Mutations in a minibinder against a bacterial PIN domain protein

The binder covered a largely helical surface of its target, a bacterial PIN domain protein, where aromatic and aliphatic side chains lay among glutamines and charged residues. The 79-residue starting design met this surface mainly through helix 2, with a smaller contribution from helix 3. All structures and binding outcomes here were computed predictions, and none was measured experimentally.

Target sequence: MILIDSCGWLEFLADGPLAEDFAPYFKKPEEILTPAIVIYEVTKKIWQEQGKEKALLIAAQMQQTKIVPLDINLALGAAEVAIRYGLPMADAIIYATGSAFGCRVVTSDQHFKDLPGVIYFAK

Starting design: RTRLERETLRLVSLLDEAGEIRLGFVLHMFLERYAMAVQKAEASGGAPKDMAALRARGRELSIEYSKAQKALRAKGVIQ

The predicted pose of the binder on its target:
């Protein structure tokens, strides 16, 4: 199980500079764990840039992965990692969710760069 | 382009209904990547790097499209 961060979804879908680095992780959706906040971030961005219909089609496909909602235990864990590592709220929720499920976080976000359990791609 | 997107999304829907979840997901994700490569090539007026990316995404999409058709034919869903 791996957790693809919002930037990884968006980079792949936009065919950006790092899309090829993320592409191998998109071949086994049953091995992807997706925090619900990642659906929020991806859906919002695609909706803003390409419209509601495309955003909802992508969100439907994201639901073929293992979806993890934010619960109280994850919220408490996110608060802890936010303080420990200086993470913004969304990144802290994502990291805490990955940790709780034993997932590596696959990302290009520098906030995660040197954290344990992270696969980081630099631009 | 629009025709290709509609036909590919139809195959995605058929794959999902047939329980071919991995194939449907992969086909859809690579369709979106291809569509963006088309937009970039058009926006740049066919700049060499964008055309190279478009050709690569087209090859990848063609592979996934063929896998989808083969799986659906094996299940008798399509001709």
């Amino acid at each position: 199980m791996i957790l693809i961060d919002s930037c990884g979804w968006l980079e792949f879908l936009a065919d950006g500079p790092l899309a090829e680095d993320f592409a191998p992780y998109f071949k086994k959706p049953e091995e992807i764990l997706t925090p619900a906040i990642v659906i929020y971030e991806v859906t919002k961005k695609i909706w803003q840039e390409q419209g509601k219909e495309k955003a909802l089609l992508i969100a439907a496909q994201m639901q073929q992965t293992k979806i993890v909602p934010l619960d109280i235990n994850l919220a408490l864990g996110a608060a802890e990692v936010a303080i420990r590592y200086g993470l913004p709220m969304a990144d802290a929720i994502i990291y805490a969710t990955g940790s709780a499920f034993g997932c590596r976080v696959v990302t290009s976000d520098q906030h995660f760069k040197d954290l344990p359990g992270v696969i980081y791609f630099a631009k | 382009r629009t025709r290709l997107e509609r036909e590919t999304l139809r195959l995605v829907s058929l794959l999902d209904e047939a329980g071919e979840i991995r194939l449907g997901f992969v086909l859809h994700m690579f369709l979106e990547r291809y569509a963006m490569a088309v937009q970039k090539a058009e926006a740049s007026g066919g700049a060499p790097k964008d055309m190279a990316a478009l050709r690569a995404r087209g090859r990848e999409l063609s592979i996934e499209y063929s896998k989808a058709q083969k799986a659906l034919r094996a299940k008798g869903v399509i001709q």

Each mutant was made from and compared with the reference, the best design so far, which was initially the starting design. Residues belong to the binder unless assigned to the target.

(1) D16→T + R57→L. D16 in helix 1 had grazed target Q61, while R57 in helix 3 had formed salt bridges with target D15 and E20. Computed binding went down sharply. The mutant could not be placed reliably on the target, perhaps because leucine cannot pair with those acidic residues.

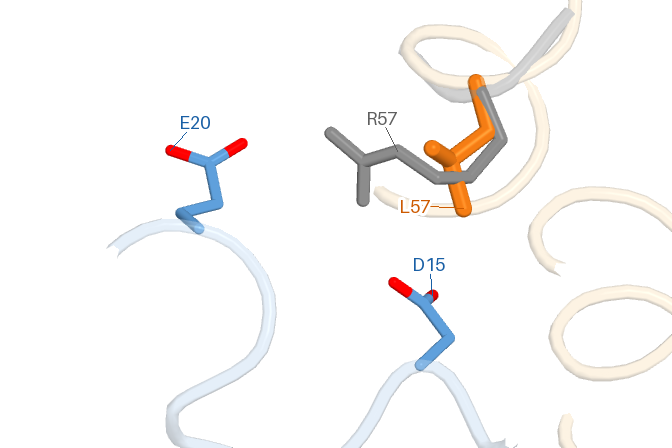
R57→L overlaid on the reference pose, with the old side chain gray, the new one orange and target D15 and E20 blue. Throughout, dashed lines are the polar contacts of just the one model drawn; the text counts only contacts that most of the models share.

(2) E5→D + R33→L. E5 in helix 1 had brushed target K54, and R33 in helix 2 had rested on target F12 and A19 while pairing with target D15. The mutant was a far poorer predicted binder. No dependable binding mode emerged, and removing a positive partner of target D15 was again a plausible cause.

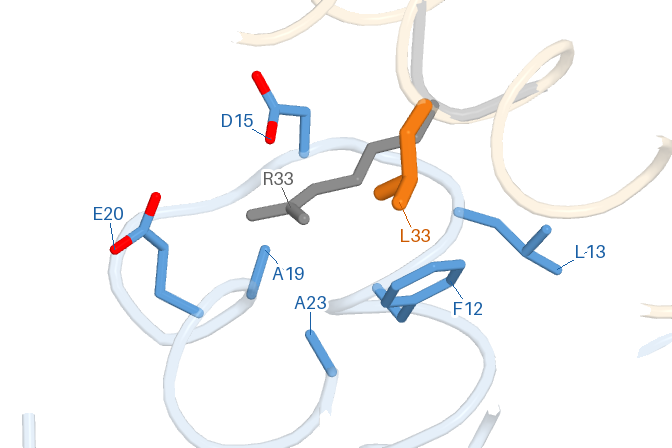
R33→L overlaid on the reference pose, near target F12, D15 and A19.

(3) F25→I + E32→W. On helix 2, F25 had nestled among target W9, F26, P29, I32, Q61 and T65, while E32 had touched target L13 and I58 and paired with target K54. The modelled interface deteriorated severely. Its geometry became uncertain; isoleucine may have underfilled the ring's site, or tryptophan may have been too bulky.

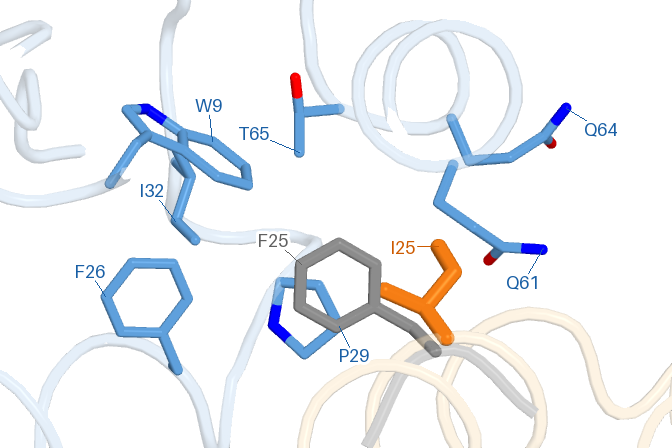
F25→I among target W9, F26 and P29.

(4) M29→L + E32→K. M29 in helix 2 had contacted target F12, F26 and Q61, and E32 had bridged to target K54. The modelled interaction got much weaker. L29 no longer reached target F12, and K32 retained only target I58. Repulsion from target K54 may have compounded the reduced packing.

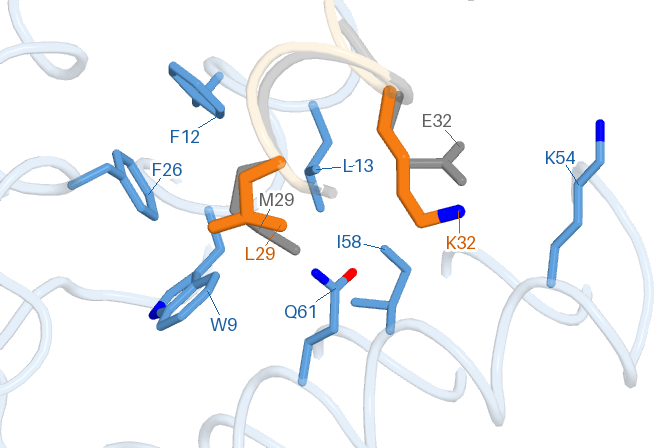
M29→L + E32→K with target F12, F26, K54 and I58.

(5) F25→L + H28→R. F25 had occupied the site around target W9, and H28 in helix 2 had touched target L57 and hydrogen-bonded to target Q61. This mutant greatly underperformed in silico. L25 kept only target P29 and Q61, and R28 lost target L57, suggesting that both covered the nonpolar surface less well.

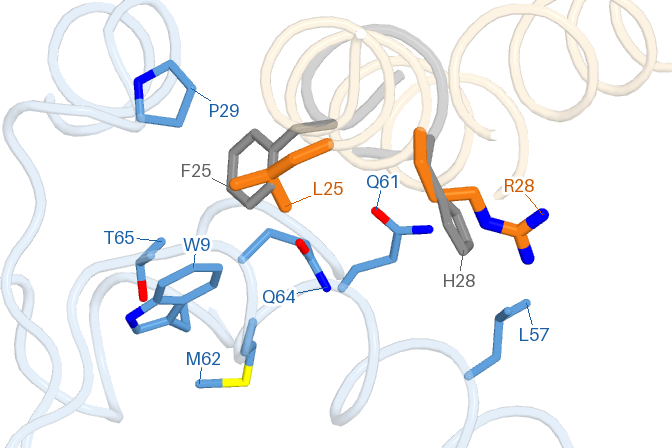
F25→L + H28→R with target W9, P29, L57 and Q61.

(6) F25→H + M36→I. F25 had lain against target W9 and F26, and M36, farther along helix 2, against target A14 and D15. Computed binding fell steeply. No trustworthy contacts were available to explain this, although histidine's polar ring probably suited the hydrophobic site poorly.

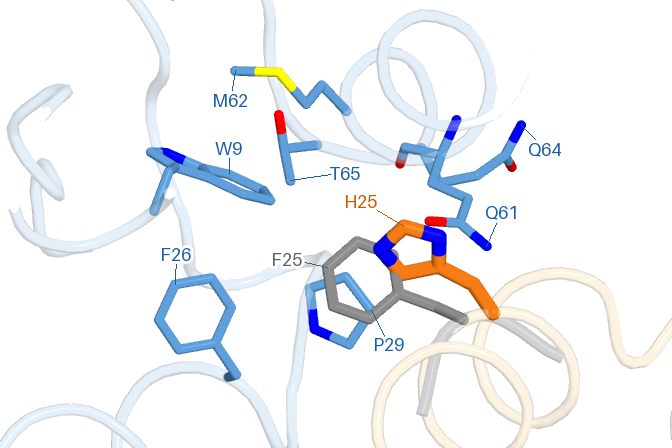
F25→H beside target W9, F26 and P29.

(7) F30→D + R57→Y. F30 in helix 2 had leaned on target F12 and K27, and R57 had paired with target D15 and E20. A much poorer predicted binder resulted. Its position was unresolved, possibly because adding an acid and removing a base disfavored approach to that acidic patch.

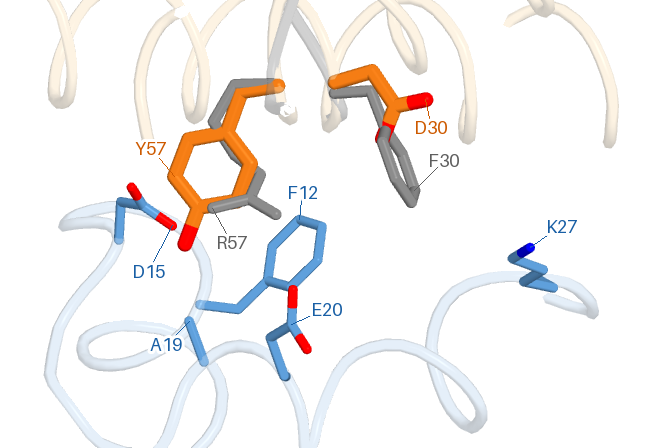
F30→D + R57→Y overlaid on the reference pose, with target F12, D15, E20 and K27.

(8) F25→E + M29→N. Together, F25 and M29 had covered the aromatic target residues W9, F12 and F26. The modelled interaction became far weaker. No convincing complex formed, consistent with the cost of burying charged and polar groups against aromatic rings.

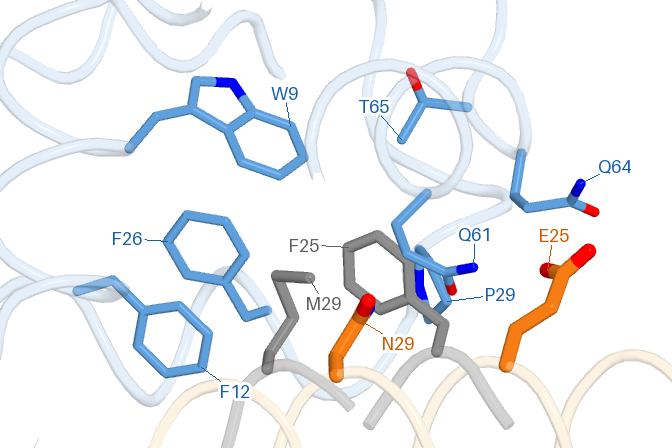
F25→E + M29→N facing target W9, F12 and F26.

(9) H28→F + M36→F. H28 had contacted target L57 and hydrogen-bonded to target Q61, while M36 had touched target A14 and D15. The modelled interface improved, and this mutant replaced the starting design as the reference. F28 gave up the hydrogen bond but spanned target L57, I58 and Q61, and F36 rested on target A14. R33 also gained a hydrogen bond to the backbone of target F12. Broader hydrophobic coverage probably helped, though neither ring could be credited alone.

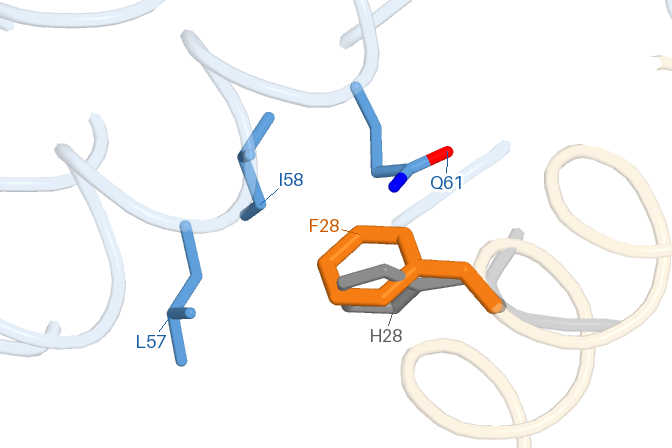
H28→F beside target L57, I58 and Q61.

(10) R33→E + Q39→E. R33 had engaged target F12, L13 and D15, and Q39 in helix 2 had hydrogen-bonded to target Q50. Computed binding dropped far below that of the reference. The binder found no reliable orientation, plausibly because the salt bridge to target D15 had become a repulsion.

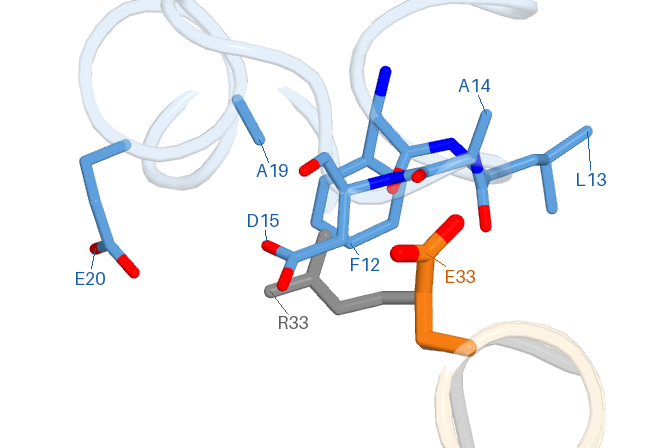
R33→E overlaid on the reference pose, near target F12, L13 and D15.

(11) R1→M + E32→I. The N-terminal R1 had lacked a persistent contact, whereas E32 had formed a salt bridge with target K54. The mutant outperformed the reference in silico, and both mutations were carried forward. Binder I32 settled against target L13 and I58, while M1 only skimmed target E53. Aliphatic packing at position 32 seemed the likelier cause, although it was not tested separately.

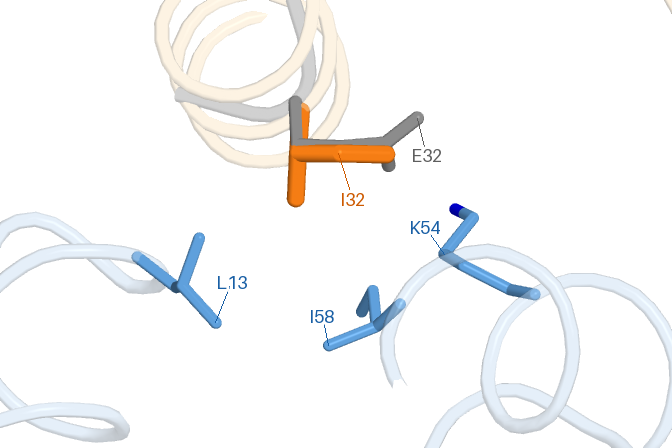
E32→I with target L13, K54 and I58.

(12) I21→H + F36→R. I21 in helix 2 had touched target Q64, and F36 by now covered target L13, A14, I46 and Q50. The modelled interaction got weaker. H21 added a hydrogen bond to target Q64, but R36 retained only target A14, and R33 lost its bond to the backbone of target F12. The lost packing may have outweighed the new polar contacts.

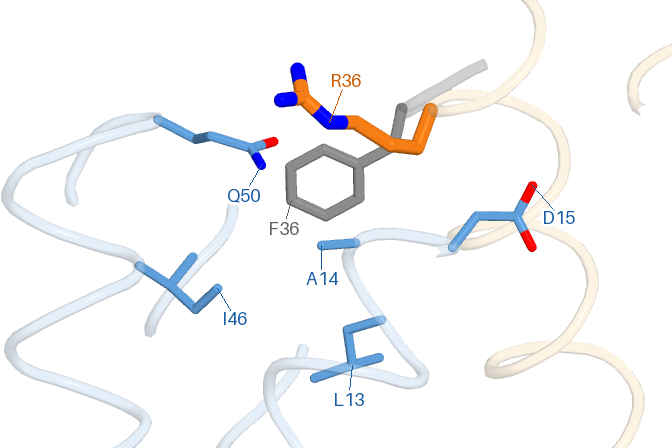
F36→R near target L13, A14, I46 and Q50.

(13) D16→E + F30→A. In the reference, D16 had made only glancing contact with target Q64, as had F30 with target F12. Computed binding went up, making this mutant the new reference. E16 hydrogen-bonded to target Q61, presumably through its longer reach, while A30 made no lasting contact. E5 gained a salt bridge with target K54, L9 met target L57, and F36 reached target K54. Closer engagement of helix 1 may explain the gain, and either mutation could have promoted it.

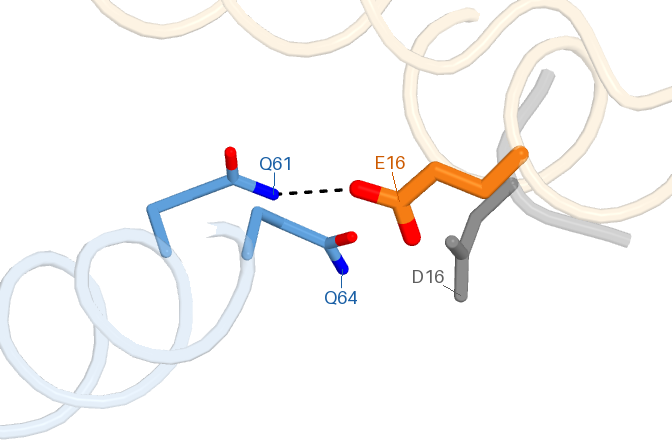
D16→E near target Q61 and Q64.

(14) M29→F + A35→V. M29 had rested on target F12, and A35 in helix 2 had scarcely reached target K54. Computed binding was essentially unchanged, so the reference was kept. F29 contacted target W9, F12, L13 and Q61, while V35 remained marginal. Losses elsewhere, including the contact between binder I32 and target L13, may have offset the ring's wider coverage.

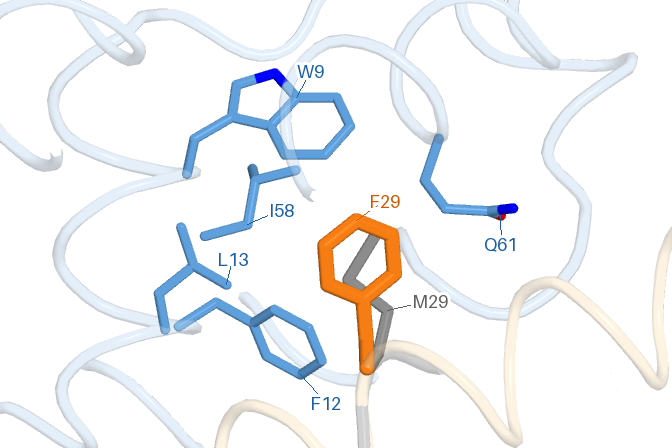
M29→F among target W9, F12, L13 and Q61.

(15) L9→W + M29→I. L9 in helix 1 had lain against target L57, and M29 against target F12. This was a poorer predicted binder. Binder W9 touched target L57 and Q61, and I29 kept target F12, so the direct contacts did not explain the decline. F28, however, lost target L57, perhaps through crowding by the tryptophan.

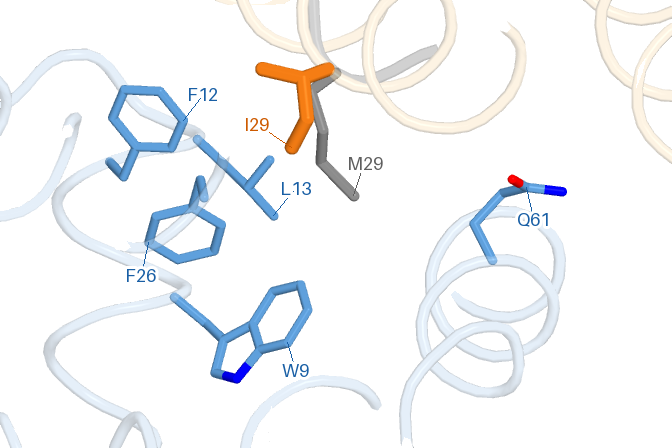
M29→I among target W9, F12, L13 and F26.

(16) E16→Y + R57→Y. E16 had hydrogen-bonded to target Q61, and R57 had formed a salt bridge with target D15. The modelled interface deteriorated. Each tyrosine hydrogen-bonded to its predecessor's partner, but target D15 lost its salt bridges to both positions 33 and 57, and E5 lost its bridge to target K54. Neutral hydrogen bonds apparently could not replace these charge pairs.

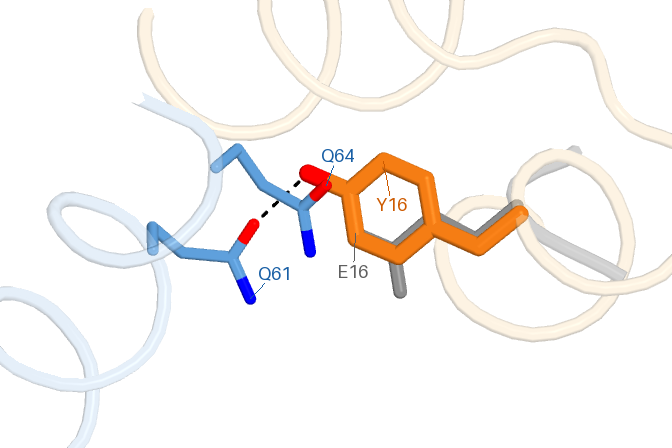
E16→Y near target Q61 and Q64.

The best design overall was mutant 13, a far better predicted binder than the starting design, with a confidently modelled interface. It carried R1→M + D16→E + H28→F + F30→A + E32→I + M36→F.

Final design: MTRLERETLRLVSLLEEAGEIRLGFVLFMALIRYAFAVQKAEASGGAPKDMAALRARGRELSIEYSKAQKALRAKGVIQ

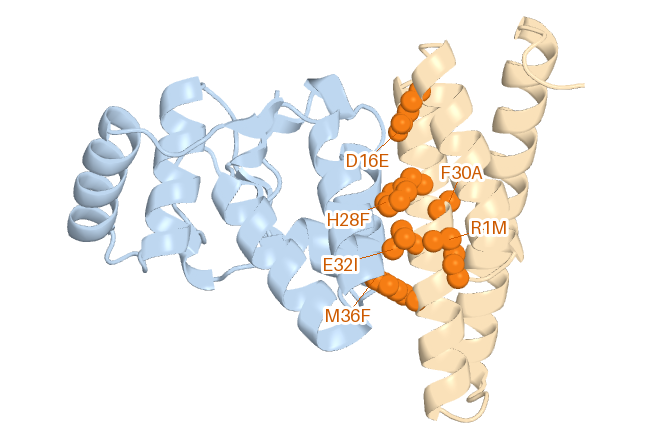
The final complex, with the target pale blue, the binder pale orange and side chains that differ from the start as orange spheres.

Because mutations came in pairs, preferences at single positions remained inferences. The predictions favored a hydrophobic stripe along helix 2: F25 against target W9, F26 and P29; F28 against target L57 and I58; an aliphatic I32 against target L13 and I58; and F36 against target L13 and I46. Position 29 accommodated methionine or phenylalanine, and alanine sufficed at position 30. Around this stripe they favored R33 and R57 paired with target D15, and E16 reaching target Q61. They disfavored smaller or polar replacements for F25, positive charges at positions 28, 32 and 36, and removal of either arginine facing target D15.